A helical minibinder against a Streptosporangiales Clp R domain

The surface covered by the binder, on a Clp R domain-containing protein from Streptosporangiales, consisted of helical leucines and valines bordered by loops and arginines. A 79-residue minibinder lay across it with two helices. All structures and effects described here came from computed predictions of the interface, not from measurements.

Target: MFARFTEEARKAVIRAGILALDAGRPTLETDLMLLALAETRPFTLRSFTATAAAVRERVGAGDTGALLSTLGIDVDVVRRRTRAGADDPAAWRLRRSRVRPLRVMLYGPLGQLPLAMHARKVVEVALWRPGPVTGEHLMWGLLADGANGTARVLSDLGVDLRDLVQELGMPVARRSA

Starting binder: MSKKEKKERKKELEELKKKLLKILKKAREFEKFLNEFENSKKGKKSNRRIYRILRRIVKQIIKVLEKLLKLVNKEIKKL

Computed backbone of the complex, before any changes:
Amino acid sequence: MFARFTEEARKAVIRAGILALDAGRPTLETDLMLLALAETRPFTLRSFTATAAAVRERVGAGDTGALLSTLGIDVDVVRRRTRAGADDPAAWRLRRSRVRPLRVMLYGPLGQLPLAMHARKVVEVALWRPGPVTGEHLMWGLLADGANGTARVLSDLGVDLRDLVQELGMPVARRSA
Amino acid sequence: MSKKEKKERKKELEELKKKLLKILKKAREFEKFLNEFENSKKGKKSNRRIYRILRRIVKQIIKVLEKLLKLVNKEIKKL
Repeated sequence: MFARFTEEARKAVIRAGILALDAGRPTLETDLMLLALAETRPFTLRSFTATAAAVRERVGAGDTGALLSTLGIDVDVVRRRTRAGADDPAAWRLRRSRVRPLRVMLYGPLGQLPLAMHARKVVEVALWRPGPVTGEHLMWGLLADGANGTARVLSDLGVDLRDLVQELGMPVARRSA
Repeated sequence: MSKKEKKERKKELEELKKKLLKILKKAREFEKFLNEFENSKKGKKSNRRIYRILRRIVKQIIKVLEKLLKLVNKEIKKL
């Protein structure tokens, strides 16, 4: 599935996966996809005024590293010893399950992770369009589904969603209208 | 990497592995305790919200520990 992604969009999804694996999440969810977009900025959206720090605080990306340190595990040391080559986008794969076609998996050197339903929807909606999957398509996919909570997070952080949608330049309503 | 460097790296990784296994064992015991407490008469009278938060945190810690062990074992095998 990454073959249709721009390099920037691919890196953003990989970053979301790393964030989820580091947090011990059972699935890659839309809150960490949003955080990954805020961190990696695979777009030039002026209306995306939320900082990565503000998004991280709002979504609660987890304190698992701090808790492990309290228990005597220096997570940064373990990660430095085990993460050689993990930043290489070519080492990561995004694949649909052959057995369960609604299941999409991210595979990489740090582990594997299924996409949660709302995160899978973002990727599949973007792939349904002609051309490459861009960072803008990922951002639009997060906004298009009100059930995943992205619009609420960004609105709470002072983002003007109307300006953001206009700047994206993508259909706001149903394509087939 | 020299033979001496490989031996030192392997020793460091084995020490990390031992620490991870020890903490993982304790985390799994604590998860078991939380599961048993939740199903007990006392657990059903307690504030279940705090209890659910603790279970979620412990579960996330266990998943991270299991993943780190996998990565450490993978690095050891390279040596």

At each step, replacements were made in the parent sequence, the best binder so far, and judged against it.

1. The replacements p.Leu16Met and p.Val64Ser altered a first-helix leucine that grazed target Val78 and Arg81 and a second-helix valine that lay against target Thr64 and Leu68. Predicted affinity fell, and the parent sequence was kept. The variant could not be placed reliably, but a small, polar serine would plausibly cover this partly nonpolar patch less well.

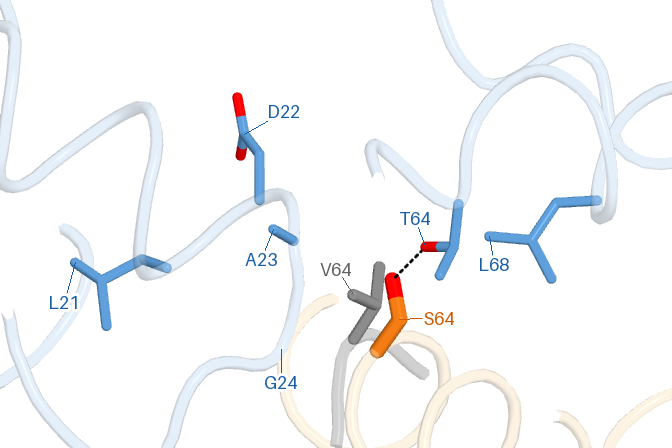
Replacement p.Val64Ser near target Thr64 and Leu68, with the old side chain gray, the new one orange and target residues blue. Each close-up shows one of several predicted models, with close polar atoms joined by dashes; only those that persist from model to model count as bonds in the text.

2. The single replacement p.Gln60Asn shortened a side chain resting on target loop residue Gly24. Predicted affinity was essentially unchanged, so the parent sequence stood. The binding geometry was uncertain, although the outcome suggested that the extra length of glutamine mattered little.

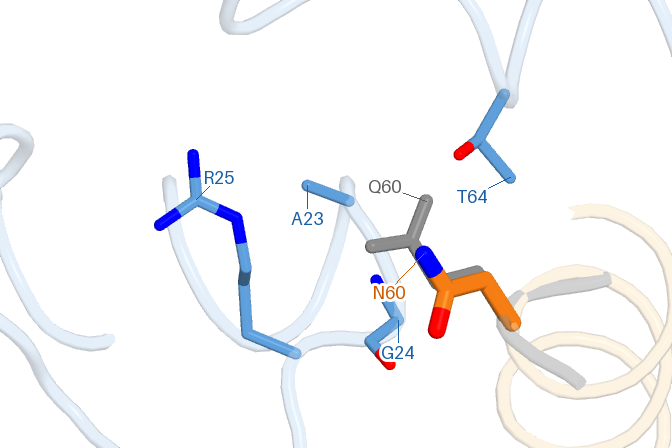
Replacement p.Gln60Asn beside target Gly24 and Arg25.

3. This step combined p.Arg9Tyr, p.Ile57Leu, p.Gln60Asn and p.Lys67Tyr. Binder Arg9 had hydrogen-bonded to the backbone of target Arg81, while the other three, in order, brushed target Leu67 and contacted Gly24 and Leu21. The modelled interaction got stronger, and all four were carried forward. Binder Tyr9 kept the hydrogen bond and lay against target Arg81 and Arg83, Leu57 settled onto target Leu67, and Asn60 stayed on target Gly24. Binder Tyr67 covered target Leu21 and Leu110 and hydrogen-bonded to Asp22. A ring bearing a hydroxyl seemed suited to that mixed surface, but its contribution was not isolated.

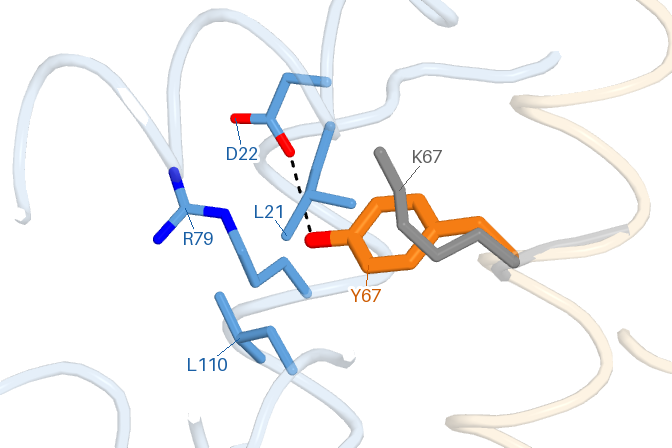
Replacement p.Lys67Tyr among target Leu21, Asp22, Arg79 and Leu110.

4. In p.Leu16His and p.Lys78Asn, the leucine had rested on target Val78, whereas the lysine had no lasting target contact. The pair was strongly disfavored by the calculation and was dropped. No dependable arrangement emerged; a polar imidazole facing the target valine was the likelier cause.

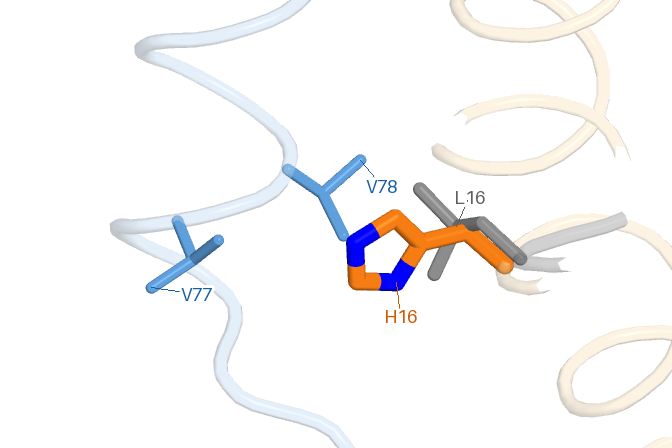
Replacement p.Leu16His next to target Val77 and Val78.

5. Alone, p.Tyr9Arg removed the ring that lay on target Arg81 and Arg83 and bonded to the Arg81 backbone. Predicted affinity rose, making this the parent sequence. The restored arginine kept the hydrogen bond but brought its positive charge near target Arg83, so the contacts did not explain the gain.

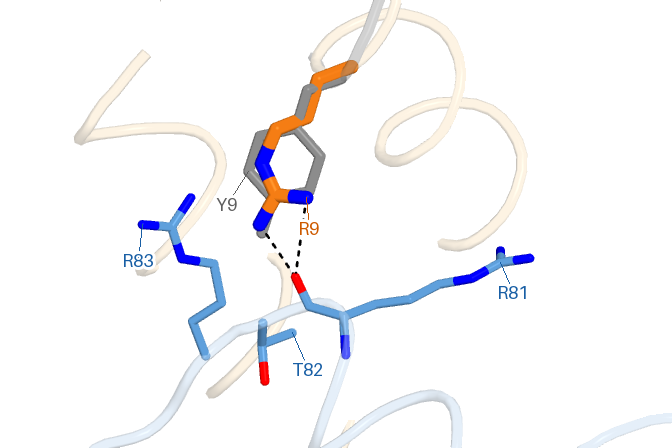
Replacement p.Tyr9Arg beside target Arg81, Thr82 and Arg83.

6. Next, p.Arg9Gln and p.Leu71Glu changed the arginine bonded to the target Arg81 backbone and a leucine touching target Thr82, Ala84 and Leu110. The variant was a much poorer predicted binder and was discarded. Binder Gln9 only skimmed target Arg81, and Glu71 retained just target Thr82. Binder Tyr67 left target Leu21 and gained a hydrogen bond to Arg79. Losing the backbone bond and putting a carboxylate in a largely nonpolar site could both have been costly.

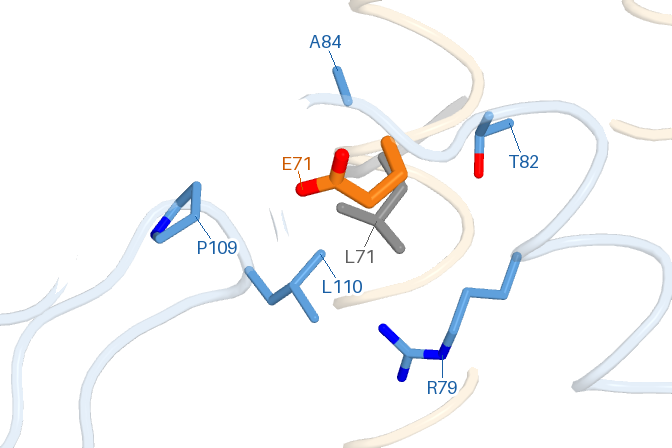
Replacement p.Leu71Glu near target Thr82, Ala84 and Leu110.

7. The replacements p.Arg9Lys and p.Glu12Lys involved two partners of target Arg81, the first bonding to its backbone and the second forming a salt bridge. Predicted affinity was lower, and neither was retained. Binder Lys9 scarcely reached the target arginine, and Lys12 made no steady contact. The loss of both polar links probably accounted for the decline.

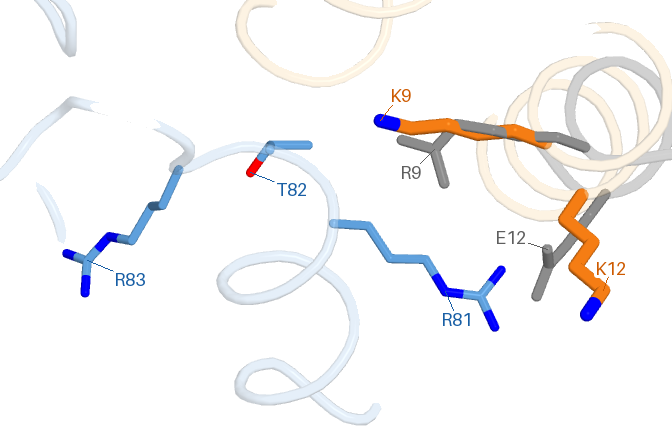
Replacements p.Arg9Lys and p.Glu12Lys near target Arg81 and Arg83.

8. Four second-helix replacements came together: p.Lys63Leu, p.Val64Thr, p.Tyr67Val and p.Val72Thr. The old residues had touched, respectively, target Gly24 and Pro26; Ala23, Thr64 and Leu68; Leu21, Asp22 and Leu110; and Thr82. The modelled interaction became far weaker, leaving the parent sequence in place. Without a trustworthy structure, the cause was unclear, though valine could supply neither the reach nor the hydrogen bond of tyrosine.

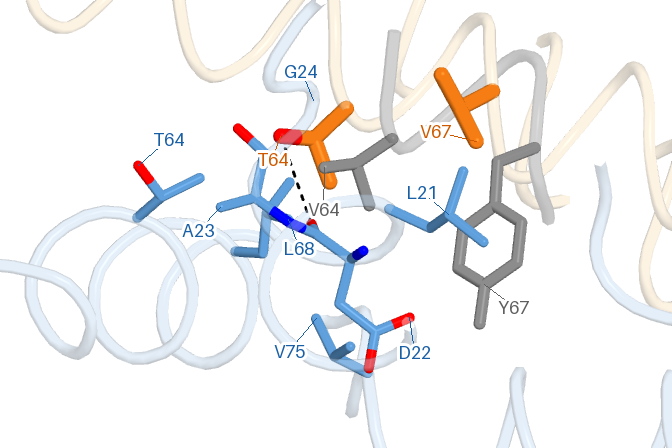
Replacements p.Val64Thr and p.Tyr67Val near target Leu21, Asp22, Thr64 and Leu68.

9. With p.Leu16Met and p.Asn60His, the residues contacting target Val78 and Gly24, respectively, were exchanged. Predicted affinity hardly moved, and the parent sequence was kept. Both contacts survived, with binder Met16 also reaching target Arg81 and His60 reaching target Arg25. Methionine thus appeared tolerable, which pointed to the serine as the likelier liability in step 1.

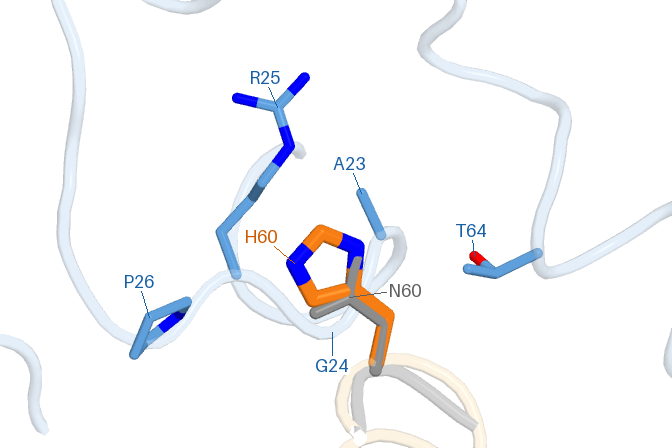
Replacement p.Asn60His beside target Gly24, Arg25 and Pro26.

10. This step applied p.Lys63Phe, p.Val64Thr, p.Tyr67Phe and p.Glu75Asp. The lysine had contacted target Gly24 and Pro26, the valine Ala23, Thr64 and Leu68, the tyrosine Leu21, Asp22 and Leu110, and the glutamate Thr82. Predicted affinity fell sharply, and the set was rejected. The complex was not modelled with confidence. Phenylalanine lacked the hydroxyl for bonding to target Asp22, and threonine again made binder position 64 more polar, but neither effect was separable.

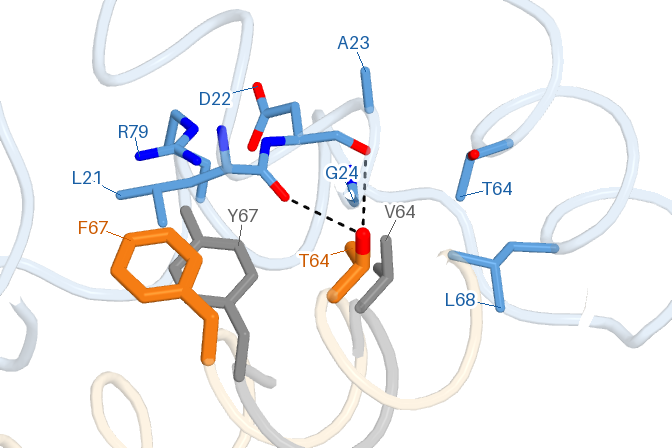
Replacements p.Val64Thr and p.Tyr67Phe near target Leu21, Asp22, Thr64 and Leu68.

11. The pair p.Ile61Ala and p.Lys63Arg altered an isoleucine on target Leu67 and a lysine on target Gly24 and Pro26. The calculation favored the variant, which became the parent sequence. Binder Arg63 kept the loop contacts and added a hydrogen bond to the target Gly24 backbone. Binder Ala61 met target Leu68, and Leu57 gained target Asp63 and Thr64. The new bond, closer seating around the small alanine, or both may have helped.

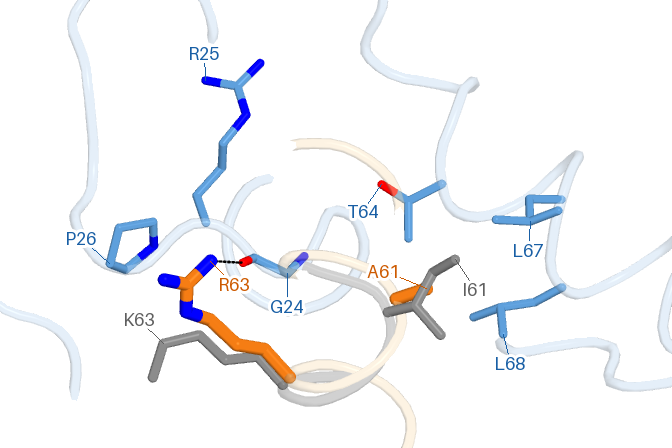
Replacements p.Lys63Arg and p.Ile61Ala near target Gly24, Pro26, Leu67 and Leu68.

12. Among p.Leu21Lys, p.Ile23Val, p.Ala27Ser and p.Lys45Gly, only the isoleucine had steadily touched the target, at Leu71 and Ile73. Predicted affinity was higher, and all four were adopted. Binder Val23 preserved those contacts, Ser27 grazed target Leu71, and Leu65 gained target Ile73; Lys21 and Gly45 made no steady contact. These small shifts offered no clear explanation.

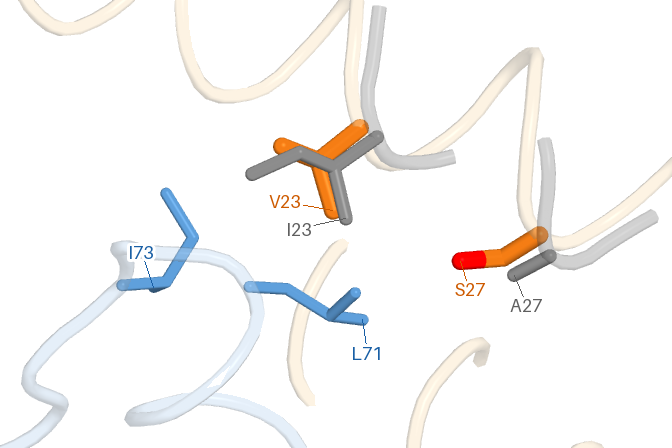
Replacements p.Ile23Val and p.Ala27Ser beside target Leu71 and Ile73.

13. Near the binder's C-terminus, p.Lys74Arg and p.Glu75Thr changed residues that brushed target Pro109 and rested on target Thr82, respectively. The modelled interaction stayed about as strong, and the parent sequence remained. Binder Arg74 hydrogen-bonded to the backbone of target Pro109, and Thr75 to that of target Thr82. At the interface rim, such bonds may merely have replaced bonds to water.

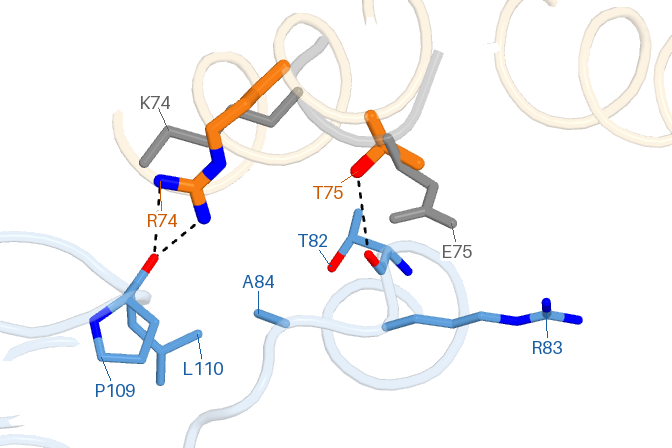
Replacements p.Glu75Thr and p.Lys74Arg near target Thr82 and Pro109.

14. This step joined p.Leu13His, p.Val64Leu, p.Leu68Val and p.Glu75Tyr. In order, the old residues had skimmed target Arg81 and Thr82; contacted Ala23, Thr64 and Leu68; covered Val75 and Val78; and touched Thr82. The result was a far poorer predicted binder and was set aside. Binder His13 and Tyr75 both met target Arg81, while binder Arg9 lost its backbone bond there. Binder Leu64 traded target Ala23 for Asp22, and Val68 lost target Val78. Redistributing bulk in the nonpolar center may have spoiled the fit.

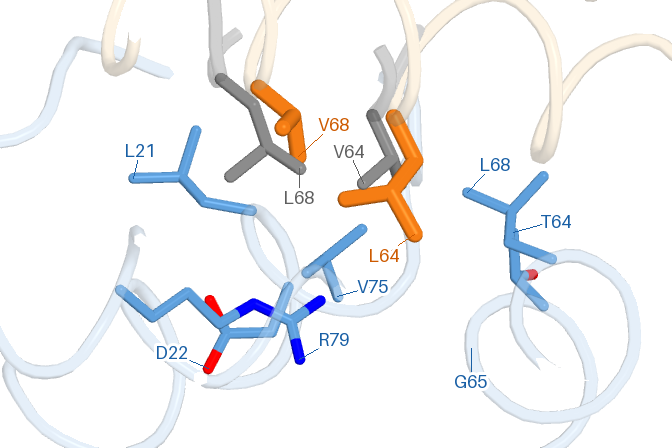
Replacements p.Val64Leu and p.Leu68Val near target Asp22, Thr64, Leu68 and Val75.

15. In p.Arg9Tyr and p.Leu16Ile, the arginine had bonded to the target Arg81 backbone and lain against the like-charged Arg83, and the leucine had touched target Val78. Predicted affinity rose, and both were kept. Binder Tyr9 retained the bond and lay on both arginines, while Ile16 stayed on target Val78. Binder Glu12 regained its salt bridge to target Arg81, and Leu68 reached target Arg79, although Tyr67 lost target Leu110. Since step 5 had favored arginine, the gain may have come from the isoleucine or the altered context.

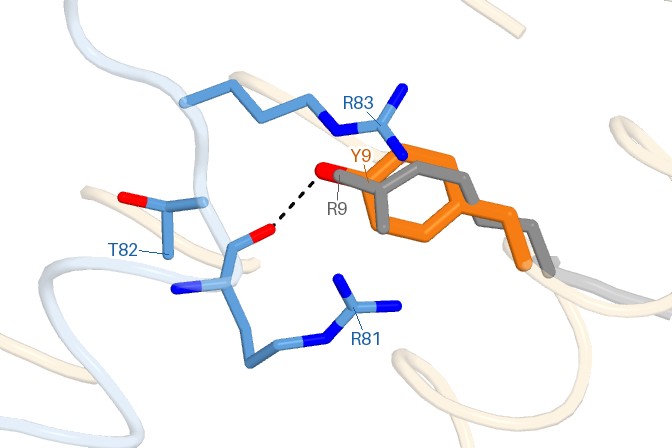
Replacement p.Arg9Tyr beside target Arg81, Thr82 and Arg83.

Step 15 gave the best design overall, a far better predicted binder than the starting sequence, with a confidently modelled interface.

Final binder: MSKKEKKEYKKELEEIKKKLKKVLKKSREFEKFLNEFENSKKGKGSNRRIYRILRRLVKNAIRVLEYLLKLVNKEIKKL

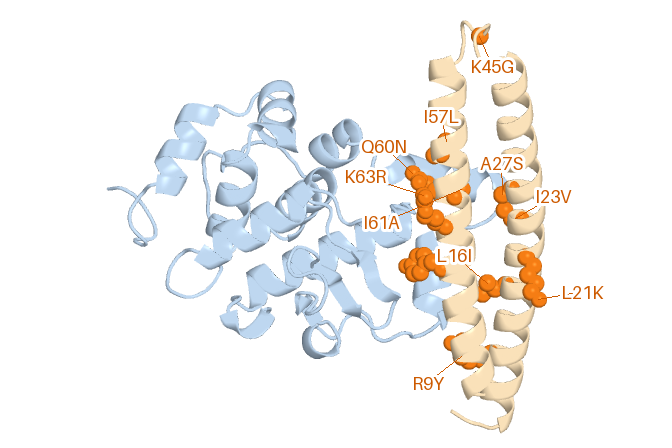
The final complex, with the target pale blue, the binder pale orange and side chains differing from the start as orange spheres.

The predictions favored an aliphatic center: binder Ile16 and Leu68 on target Val78, Leu20 and Val23 on target Ile73, Leu57 on target Leu67, Ala61, Val64 and Leu65 on target Leu68, and Leu71 on target Thr82 and Leu110. Around it, they favored binder Tyr67 and Arg63 hydrogen-bonding to target Asp22 and Gly24, Glu12 pairing with target Arg81, and arginine or tyrosine at binder position 9 reaching the Arg81 backbone. Binder positions 60 and 74 appeared tolerant.

Disfavored variants carried polar residues at binder positions 16, 64 or 71, exchanged the sizes at 64 and 68, removed Tyr67, or reversed the charge at 12. Each of these changes came with others, so the cautions remained inferences. Extra hydrogen bonds at the rim did not by themselves ensure higher predicted affinity.